# Designing a minibinder against a DUF2914 domain-containing protein

The surface this binder covered on its target, a bacterial DUF2914 domain-containing protein, was a stretch of beta strands and neighboring loops. It offered exposed aromatic rings, several acidic side chains and backbone groups available for hydrogen bonding.

Target sequence: MMKSILGTAILLLAFQSVASGQTIAVEEFEFGTAVENRQIVNADSAFSADVGQVFCFTRITGAESETSVTHIWYLDGVEMATVELPVRGTDWRTWSSKTIFSDWTGEWSVDVLDAEGNMLMSKSFTVGM

Starting binder, 63 residues: QDEFDEFREAFQRMIVRIFLDIQRRYGRRMSRREKRRLRQYFRRVLRRHGLLNLNARADRDDQ

The two are predicted to dock like this:
């Protein structure tokens, strides 16, 4: 039985992604204990196990039309939450928050994706370490 | 607050605790690939039971 792999080479050429969303950027990316007046409060990269809640603030620039970004929260590499956030301007501040129980200690991170699912930026913080 | 959501939250906490205990106890003996498979497994378990995105909020999408 002949196992032809001719289709493999053709398939490798069949799809080219166009990076049309590369014009938006994350200009600020911070973690803290609250957001007030569109500014992160108590910015830090390490929080106690008793923090209760962490906010992820992002400032998104360069959007030429209405779009969105997604915050994906991870604990030690396990996805804990996915939050979609509208972006309605060329310099847009937006944030998400996550309740963090005292036994959820470890390395946390948030990935920021554009509307097409491309990674824009990723940043980590620690809880109870 | 919805009693169903409180039950799901408690269930999520239990599953996450099991994952963290496994990672802390055995993670040093696991390859990068094995760790990735473990993480993917727990993600699937959380997703299957509707336990992703609990207590995460879009607190501001200001105009």
């Amino acid at each position: 039985m002949m196992k032809s792999i001719l289709g493999t080479a053709i398939l490798l050429l069949a799809f080219q992604s166009v990076a049309s969303g590369q014009t938006i950027a994350v200009e600020e990316f911070e973690f803290g204990t609250a957001v007030e007046n569109r500014q992160i409060v108590n910015a830090d990269s390490a929080f106690s196990a008793d923090v209760g809640q962490v906010f992820c603030f992002t400032r998104i620039t360069g959007a030429e039309s209405e779009t969105s970004v997604t915050h994906i929260w991870y604990l030690d590499g396990v996805e804990m939450a996915t939050v979609e956030l509208p972006v309605r301007g060329t310099d847009w501040r937006t944030w998400s928050s996550k309740t963090i129980f005292s036994d959820w200690t470890g390395e946390w991170s948030v990935d920021v994706l554009d509307a097409e699912g491309n990674m824009l930026m990723s940043k980590s913080f620690t809880v109870g370490m | 607050q919805d009693e169903f959501d409180e039950f799901r939250e408690a269930f999520q906490r239990m599953i996450v605790r099991i994952f963290l205990d496994i990672q802390r106890r055995y993670g040093r003996r696991m390859s990068r690939r094995e760790k990735r498979r473990l993480r993917q497994y727990f993600r699937r378990v959380l997703r299957r039971h509707g336990l992703l995105n609990l207590n995460a909020r879009a607190d501001r999408d200001d105009q």

None of the binding results here rests on an experiment; they are predictions, as are the structures.

The binder's first helix lay across the target's Phe101, Trp104 and Met80, and its second helix met the target from Gly77 to Glu79. An extended tail, including a short strand, then ran along the target from Thr99 to Trp95. At each step, a script made one mutation in the current lead, meaning the best design up to that point.

## The tail and the first helix

Step 1 was Asp61Thr, in the binder's tail, where the aspartate only grazed the target's Arg88 and Trp92. The variant's predicted affinity seemed about the same as that of the starting design, which remained the current lead. Threonine brushed the target's Trp92 and Arg93 just as lightly, and binder Leu52 gained a contact with target Met80. Position 61 was probably too loosely engaged for this swap to matter.

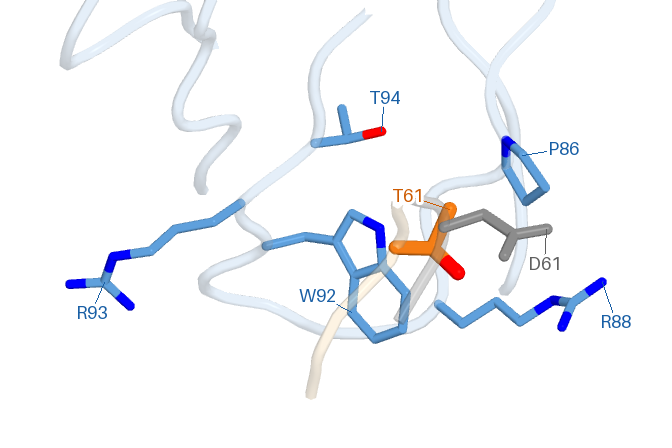
Asp61Thr, with the old side chain in gray, the new one in orange, and target residues including Arg88, Trp92 and Arg93 in blue. Throughout, dashed lines are the polar contacts of just the one model drawn; the description keeps to bonds found in a majority of the models.

Step 2, Leu20Phe, changed a first-helix leucine that nestled against the target's Leu75, Asp76 and Trp104. The variant was predicted to be a far weaker binder than the current lead and was dropped. It could not be placed reliably on the target, so there were no new contacts to inspect. Both residues are hydrophobic, which suggested a problem of shape: a rigid ring may not have fit where leucine did.

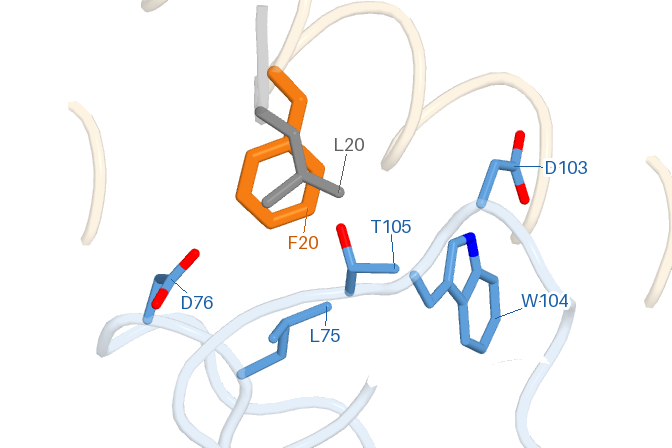
Leu20Phe beside the target's Leu75, Asp76 and Trp104.

In step 3, Arg13Ser replaced a first-helix arginine that lay against the target's Phe101 and Trp104 and formed a salt bridge with its Asp103. With this mutation, the target was expected to find the binder a looser partner, so arginine stayed. No dependable bound structure emerged. Serine was presumably too short to cover the rings, and it had no charge to offer the aspartate.

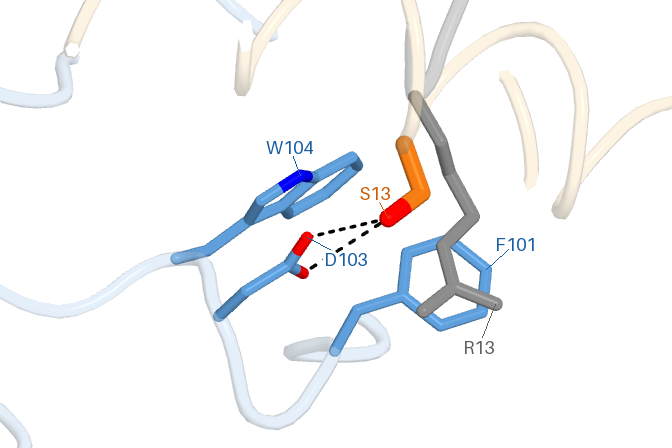
Arg13Ser with the target's Phe101, Asp103 and Trp104.

Step 4 made Ala56Ser in the binder's short strand, where alanine lightly touched the target's Ala81, Val83, Ser97 and Lys98. Computed binding was essentially flat against the current lead, and the mutation was not kept. Serine skimmed the same residues, while binder Leu52 again met target Met80. There was apparently room for a hydroxyl but little to gain from one.

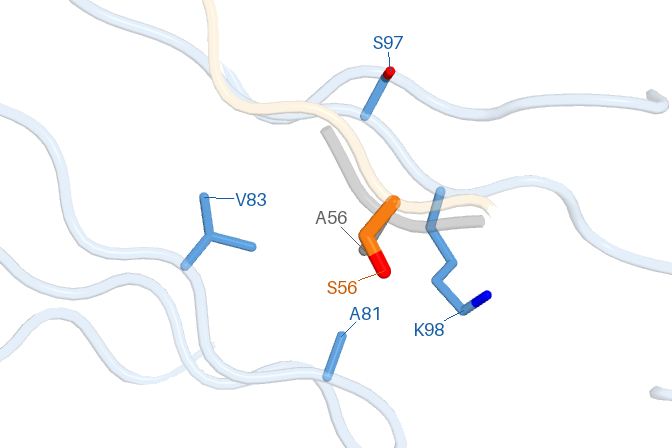
Ala56Ser among the target's Ala81, Val83, Ser97 and Lys98.

Step 5, Arg24Leu, altered a first-helix arginine that hydrogen-bonded to both the backbone and the side chain of target Thr105. The binder's hold on the target was predicted to weaken greatly, and the variant was set aside. Its position on the target was uncertain. A leucine side chain cannot form hydrogen bonds, so the loss of a polar anchor was a plausible cause.

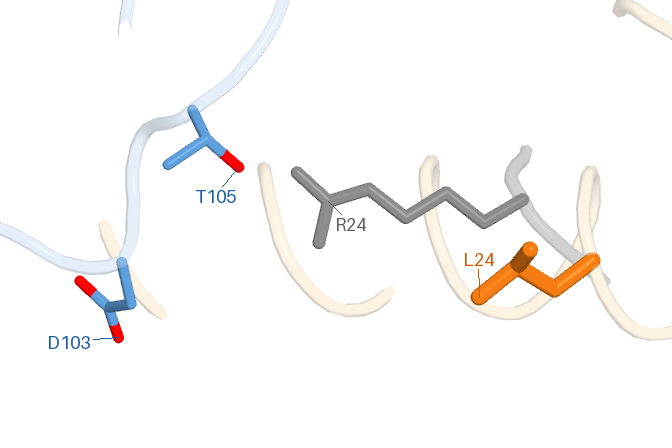
Arg24Leu near the target's Asp103 and Thr105.

Step 6 was Val16Phe, at a first-helix valine resting on the target's Met80 and Trp104. Set against the current lead, it came out worse in predicted binding, and valine was retained. The modelling gave no trustworthy arrangement of the complex. Phenylalanine may have added bulk without making any interaction that paid for accommodating it.

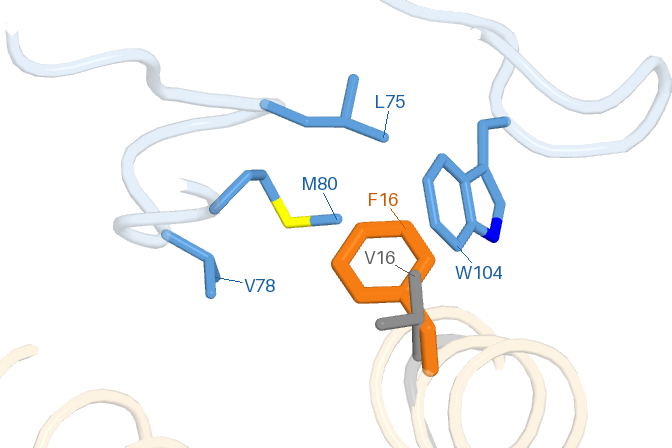
Val16Phe with the target's Leu75, Val78, Met80 and Trp104.

## The second helix, the short strand and the tail

In step 7, Arg60Glu reversed the charge of a tail residue that leaned on target Trp95 and sat close to the similarly positive target Arg38. Modelled affinity appeared about equal to that of the current lead, which stayed in place. Glutamate made no lasting target contact. Elsewhere, binder Asp59 hydrogen-bonded to target Trp95, and binder Leu52 and Gln63 met target Met80 and Trp92, respectively. These gains and the relief of repulsion may have offset the lost packing.

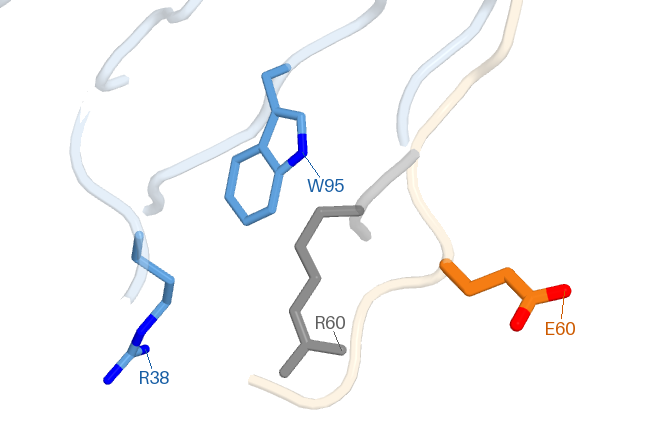
Arg60Glu beside the target's Arg38 and Trp95.

Step 8, Arg57Asn, changed a strand residue whose backbone hydrogen-bonded to the backbone of target Ser97. The variant was predicted to bind much like the current lead and was not adopted. Asparagine kept the same bond. Because that bond used only main-chain atoms, it probably had no particular need for arginine.

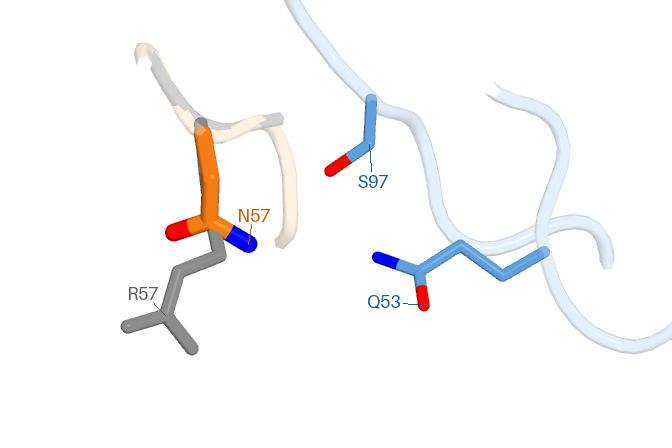
Arg57Asn with the target's Gln53 and Ser97.

Step 9 put Arg39His into the second helix, where arginine lay over the target's Gly77 and Val78. The target was expected to find this an essentially unchanged partner, so the current lead stood. Histidine left Val78 but still touched Gly77 and hydrogen-bonded to its backbone. Meanwhile, binder Arg24 traded its bond to the side chain of target Thr105 for a salt bridge with target Asp76. The exchanges seemed to cancel.

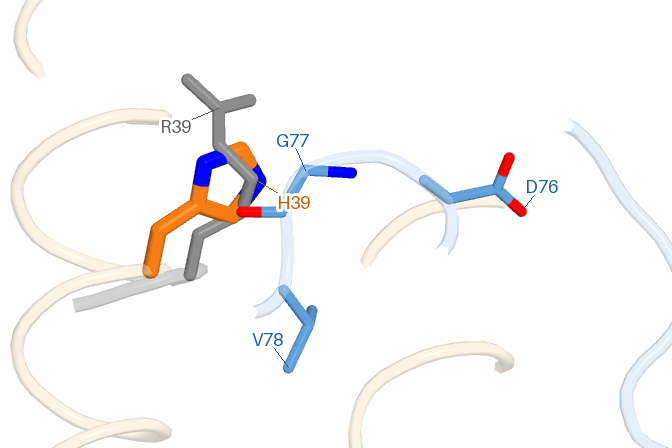
Arg39His next to the target's Asp76, Gly77 and Val78.

Step 10 was Asp59Lys, just beyond the binder's strand, where aspartate rested against target Trp95. Predicted binding went up, and this variant became the current lead. Lysine lay along both Thr94 and Trp95 of the target and formed a main-chain hydrogen bond with the latter. Binder Gln63 also settled onto that tryptophan, although binder Arg24 lost its bond to the backbone of target Thr105. Lysine's long hydrocarbon stem likely helped seat the tail, and the charge reversal may have contributed too.

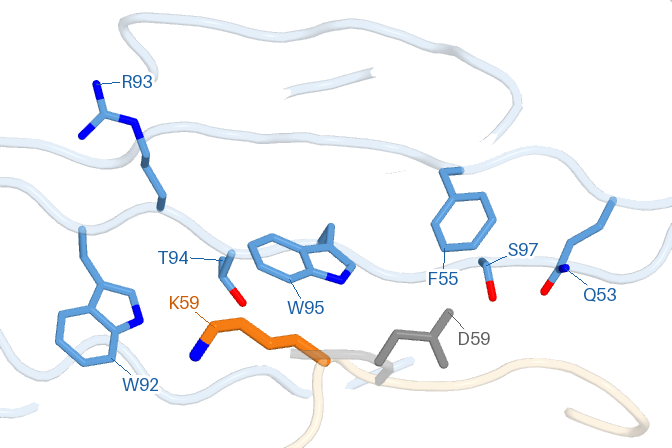
Asp59Lys with target residues including Arg93, Thr94 and Trp95.

Step 11 added Asp62Pro to the Lys59 design, at a tail aspartate with no persistent target contact. The computed comparison with the current lead came out worse, and the mutation was discarded. Proline did not engage the target either. Binder Arg24 regained its bond to the backbone of target Thr105, but binder Gln63 came off target Trp95. Proline restricts backbone geometry, so it may have steered its neighbor away from the ring.

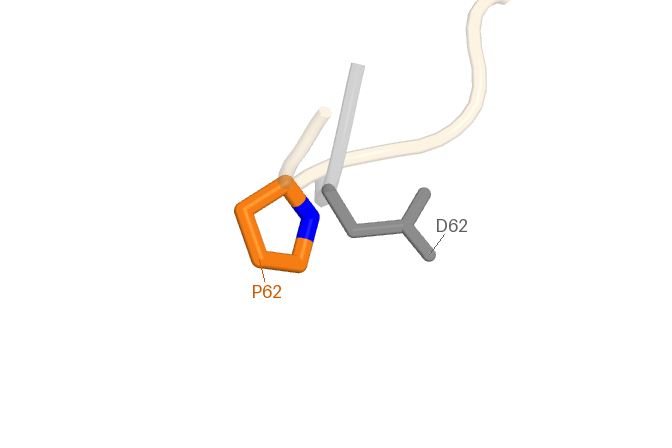
Asp62Pro, with no target residue close enough to be drawn.

In step 12, Ala56Arg replaced the strand alanine that sat just within reach of the target's Ala81, Val83, Ser97 and Lys98. Predicted affinity looked far lower than that of the current lead, so alanine stayed. No reliable binding arrangement was found. Since serine had been tolerated, the simplest reading was that this space admitted a small side chain but not a long, charged one.

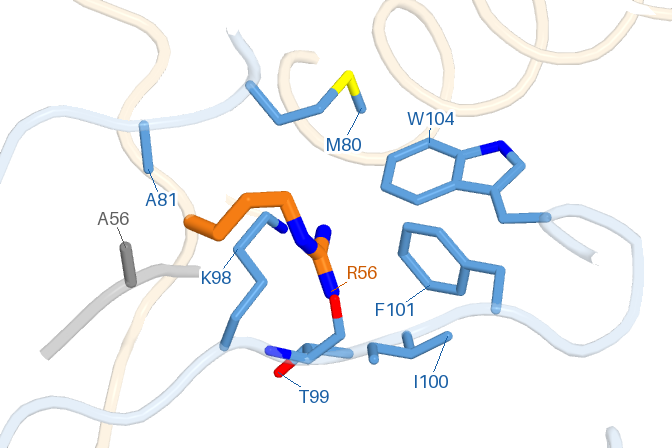
Ala56Arg, with the variant laid onto the earlier design's pose, near target residues including Met80, Ala81 and Lys98.

Step 13, Arg57Tyr, returned to the strand position that paired with the backbone of target Ser97. The variant was predicted to be a stronger binder and became the current lead, now carrying Tyr57 and Lys59. Tyrosine made the same backbone bond and nothing new, so the contacts did not explain the gain. One possibility was that tyrosine, which favors beta structure more than arginine or asparagine does, steadied the strand.

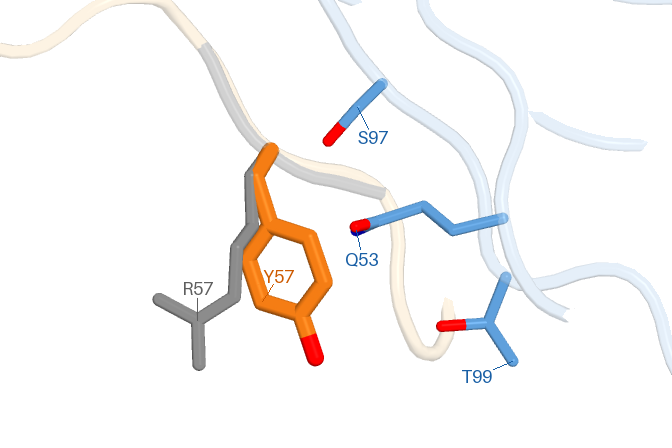
Arg57Tyr alongside the target's Gln53, Ser97 and Thr99.

Step 14 tried Asp62Pro in this new background, where the aspartate still had no stable partner on the target. The target was expected to hold this variant much more loosely than the current lead, and it was rejected. Proline likewise found no partner, while binder Gln63 lost both its packing against target Trp95 and a backbone hydrogen bond to target Arg38. The cost again seemed to arise next door to the mutation.

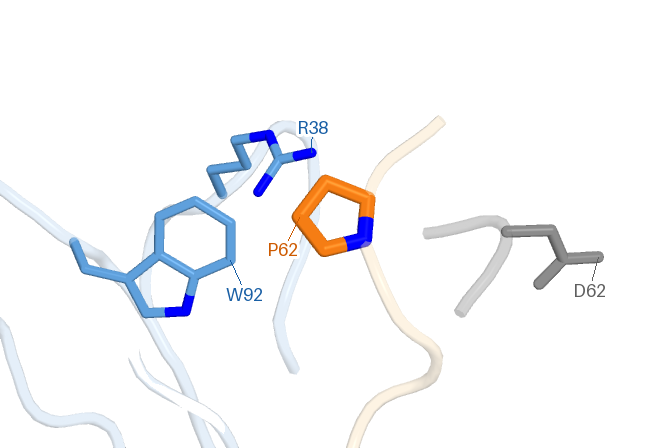
Asp62Pro, with the old binder laid onto the new pose, near the target's Arg38 and Trp92.

Step 15, Lys59Asp, restored the starting residue where lysine lay against the target's Thr94 and Trp95 and paired with the latter's backbone. Computed binding fell sharply against the current lead, so lysine was kept. Aspartate preserved the backbone bond and the packing on Trp95 but lost Thr94, and binder Gln63 shifted from target Trp95 to target Arg38. This suggested that lysine's advantage lay in its side chain and the tail arrangement it supported, more than in the backbone bond.

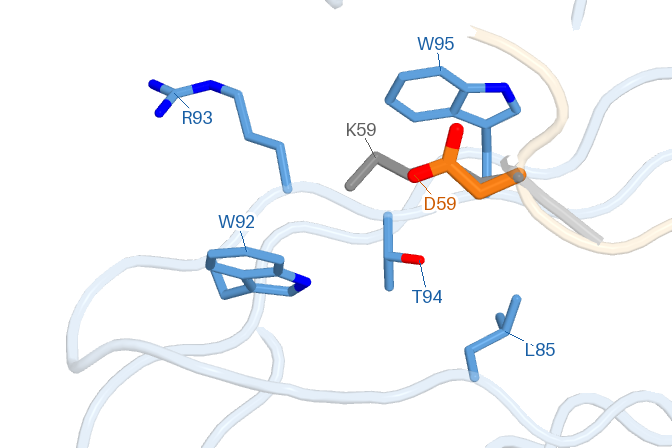
Lys59Asp with target residues including Arg93, Thr94 and Trp95.

## The first helix and the target surface around Asp76

Step 16 was Val16Tyr, at the valine seated on the target's Met80 and Trp104. The binder's grip was predicted to stay about the same, and the current lead kept valine. Tyrosine touched both of those residues plus target Val78, and hydrogen-bonded to the backbones of target Glu79 and Met80. Those bonds, which a phenylalanine side chain cannot make, may explain why this ring was tolerated when the earlier one was not, though the background also differed.

The surrounding contacts shifted as well. Binder Leu20 and Gln23 picked up target Val78, and binder Arg24 formed a salt bridge with target Asp76. However, Leu20 left target Trp104 and binder Arg39 left target Gly77 and Val78, so gains and losses probably balanced.

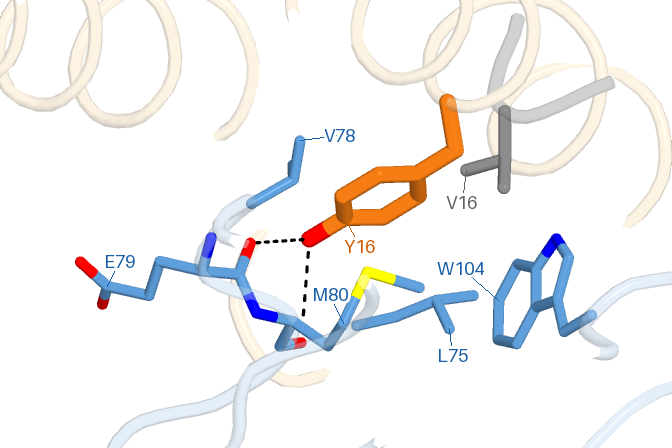
Val16Tyr among the target's Val78, Glu79, Met80 and Trp104.

In step 17, Gln23Tyr changed a first-helix glutamine that hydrogen-bonded to the backbone of target Asp76. Compared with the current lead, it came out better in predicted binding and was carried forward. Tyrosine rested against Asp76 in place of that bond. Binder Phe19 also reached this aspartate, binder Arg39 bonded to its backbone, and binder Lys59 bonded to the backbone of target Arg93. The broad ring may have helped both helices settle around the target's loop.

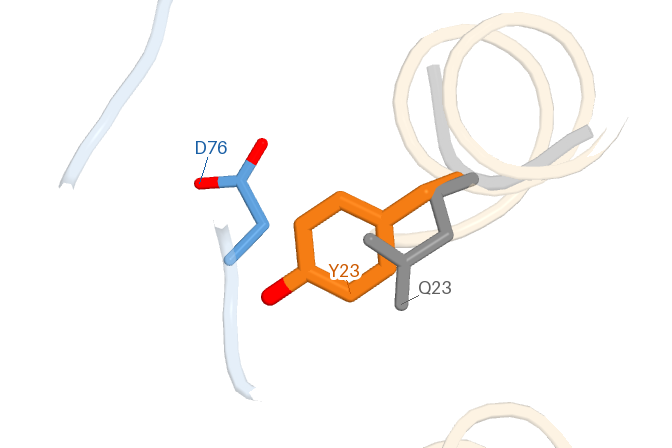
Gln23Tyr beside the target's Asp76.

## The end of the tail and the end of the first helix

Step 18 applied Asp62Pro to the design carrying Tyr23, Tyr57 and Lys59, in which the aspartate again lacked a consistent target contact. Modelled affinity appeared lower than that of the current lead, and aspartate remained. Proline made no lasting contact, and binder Gln63 once more lost its hold on target Arg38 and Trp95. The recurrence supported the idea that the tail needed a backbone shape that proline disfavored.

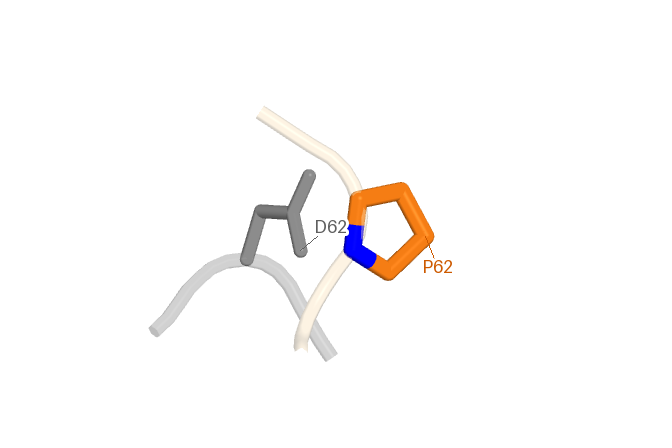
Asp62Pro in the binder's tail, with no target residue near enough to show.

Step 19, Arg24Trp, replaced the arginine that hydrogen-bonded to the backbone and side chain of target Thr105. The variant was predicted to be a weaker binder than the current lead and was not kept. Tryptophan gave up Thr105 and instead lay against target Asp76 and hydrogen-bonded to it. That may have been partial compensation, but neither tryptophan nor leucine seemed able to replace arginine's long polar reach.

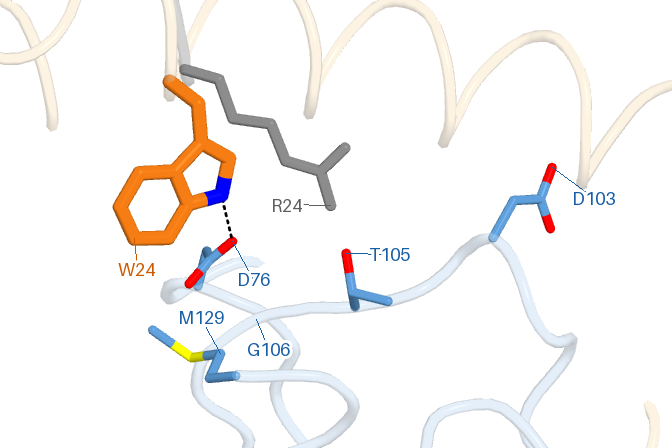
Arg24Trp with target residues including Asp76, Asp103 and Thr105.

## The whole interface

The best design overall was the one from step 17, combining Gln23Tyr, Arg57Tyr and Asp59Lys. It was predicted to bind far better than the starting design, and its interface was modelled with confidence.

Final sequence: QDEFDEFREAFQRMIVRIFLDIYRRYGRRMSRREKRRLRQYFRRVLRRHGLLNLNAYAKRDDQ

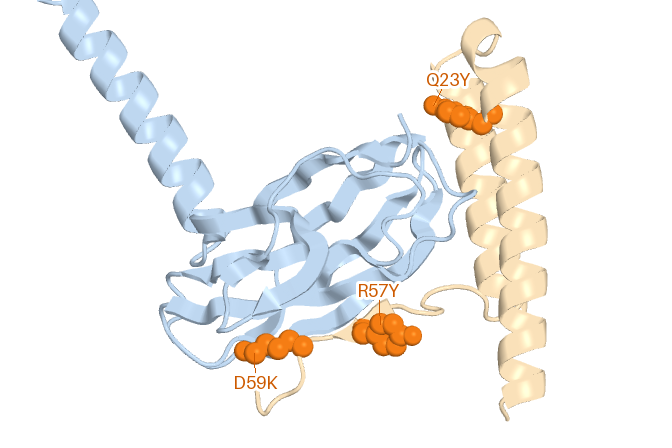
The whole final complex, with the target in pale blue, the binder in pale orange and the side chains that differ from the start as orange spheres.

On the binder's first helix, the predictions favored a snug hydrophobic face flanked by arginines. Arg13 covered the target's Phe101 and Trp104 while pairing with its Asp103, and Arg24 hydrogen-bonded to target Thr105. Between them, Val16 and Leu20 suited the patch around target Trp104, with tyrosine an even trade at 16. At 23, tyrosine was preferred to glutamine against target Asp76. On the second helix, position 39 accepted arginine or histidine, while Arg43, which formed a salt bridge with target Glu79, was never varied.

Along the binder's tail, the modelled interface relied on backbone pairing with the target at positions 53, 55, 57 and 59. The predictions favored a small residue at 56, tyrosine at 57, and lysine at 59 to lie along target Thr94 and Trp95. Binder positions 60 and 61 tolerated the substitutions tried.

The predictions argued against phenylalanine at binder position 16 or 20, serine at 13, leucine or tryptophan at 24, arginine at 56 and aspartate at 59. They also consistently disfavored proline at 62, where the preferred aspartate had no stable target contact of its own but appeared to leave binder Gln63 free to rest on target Trp95.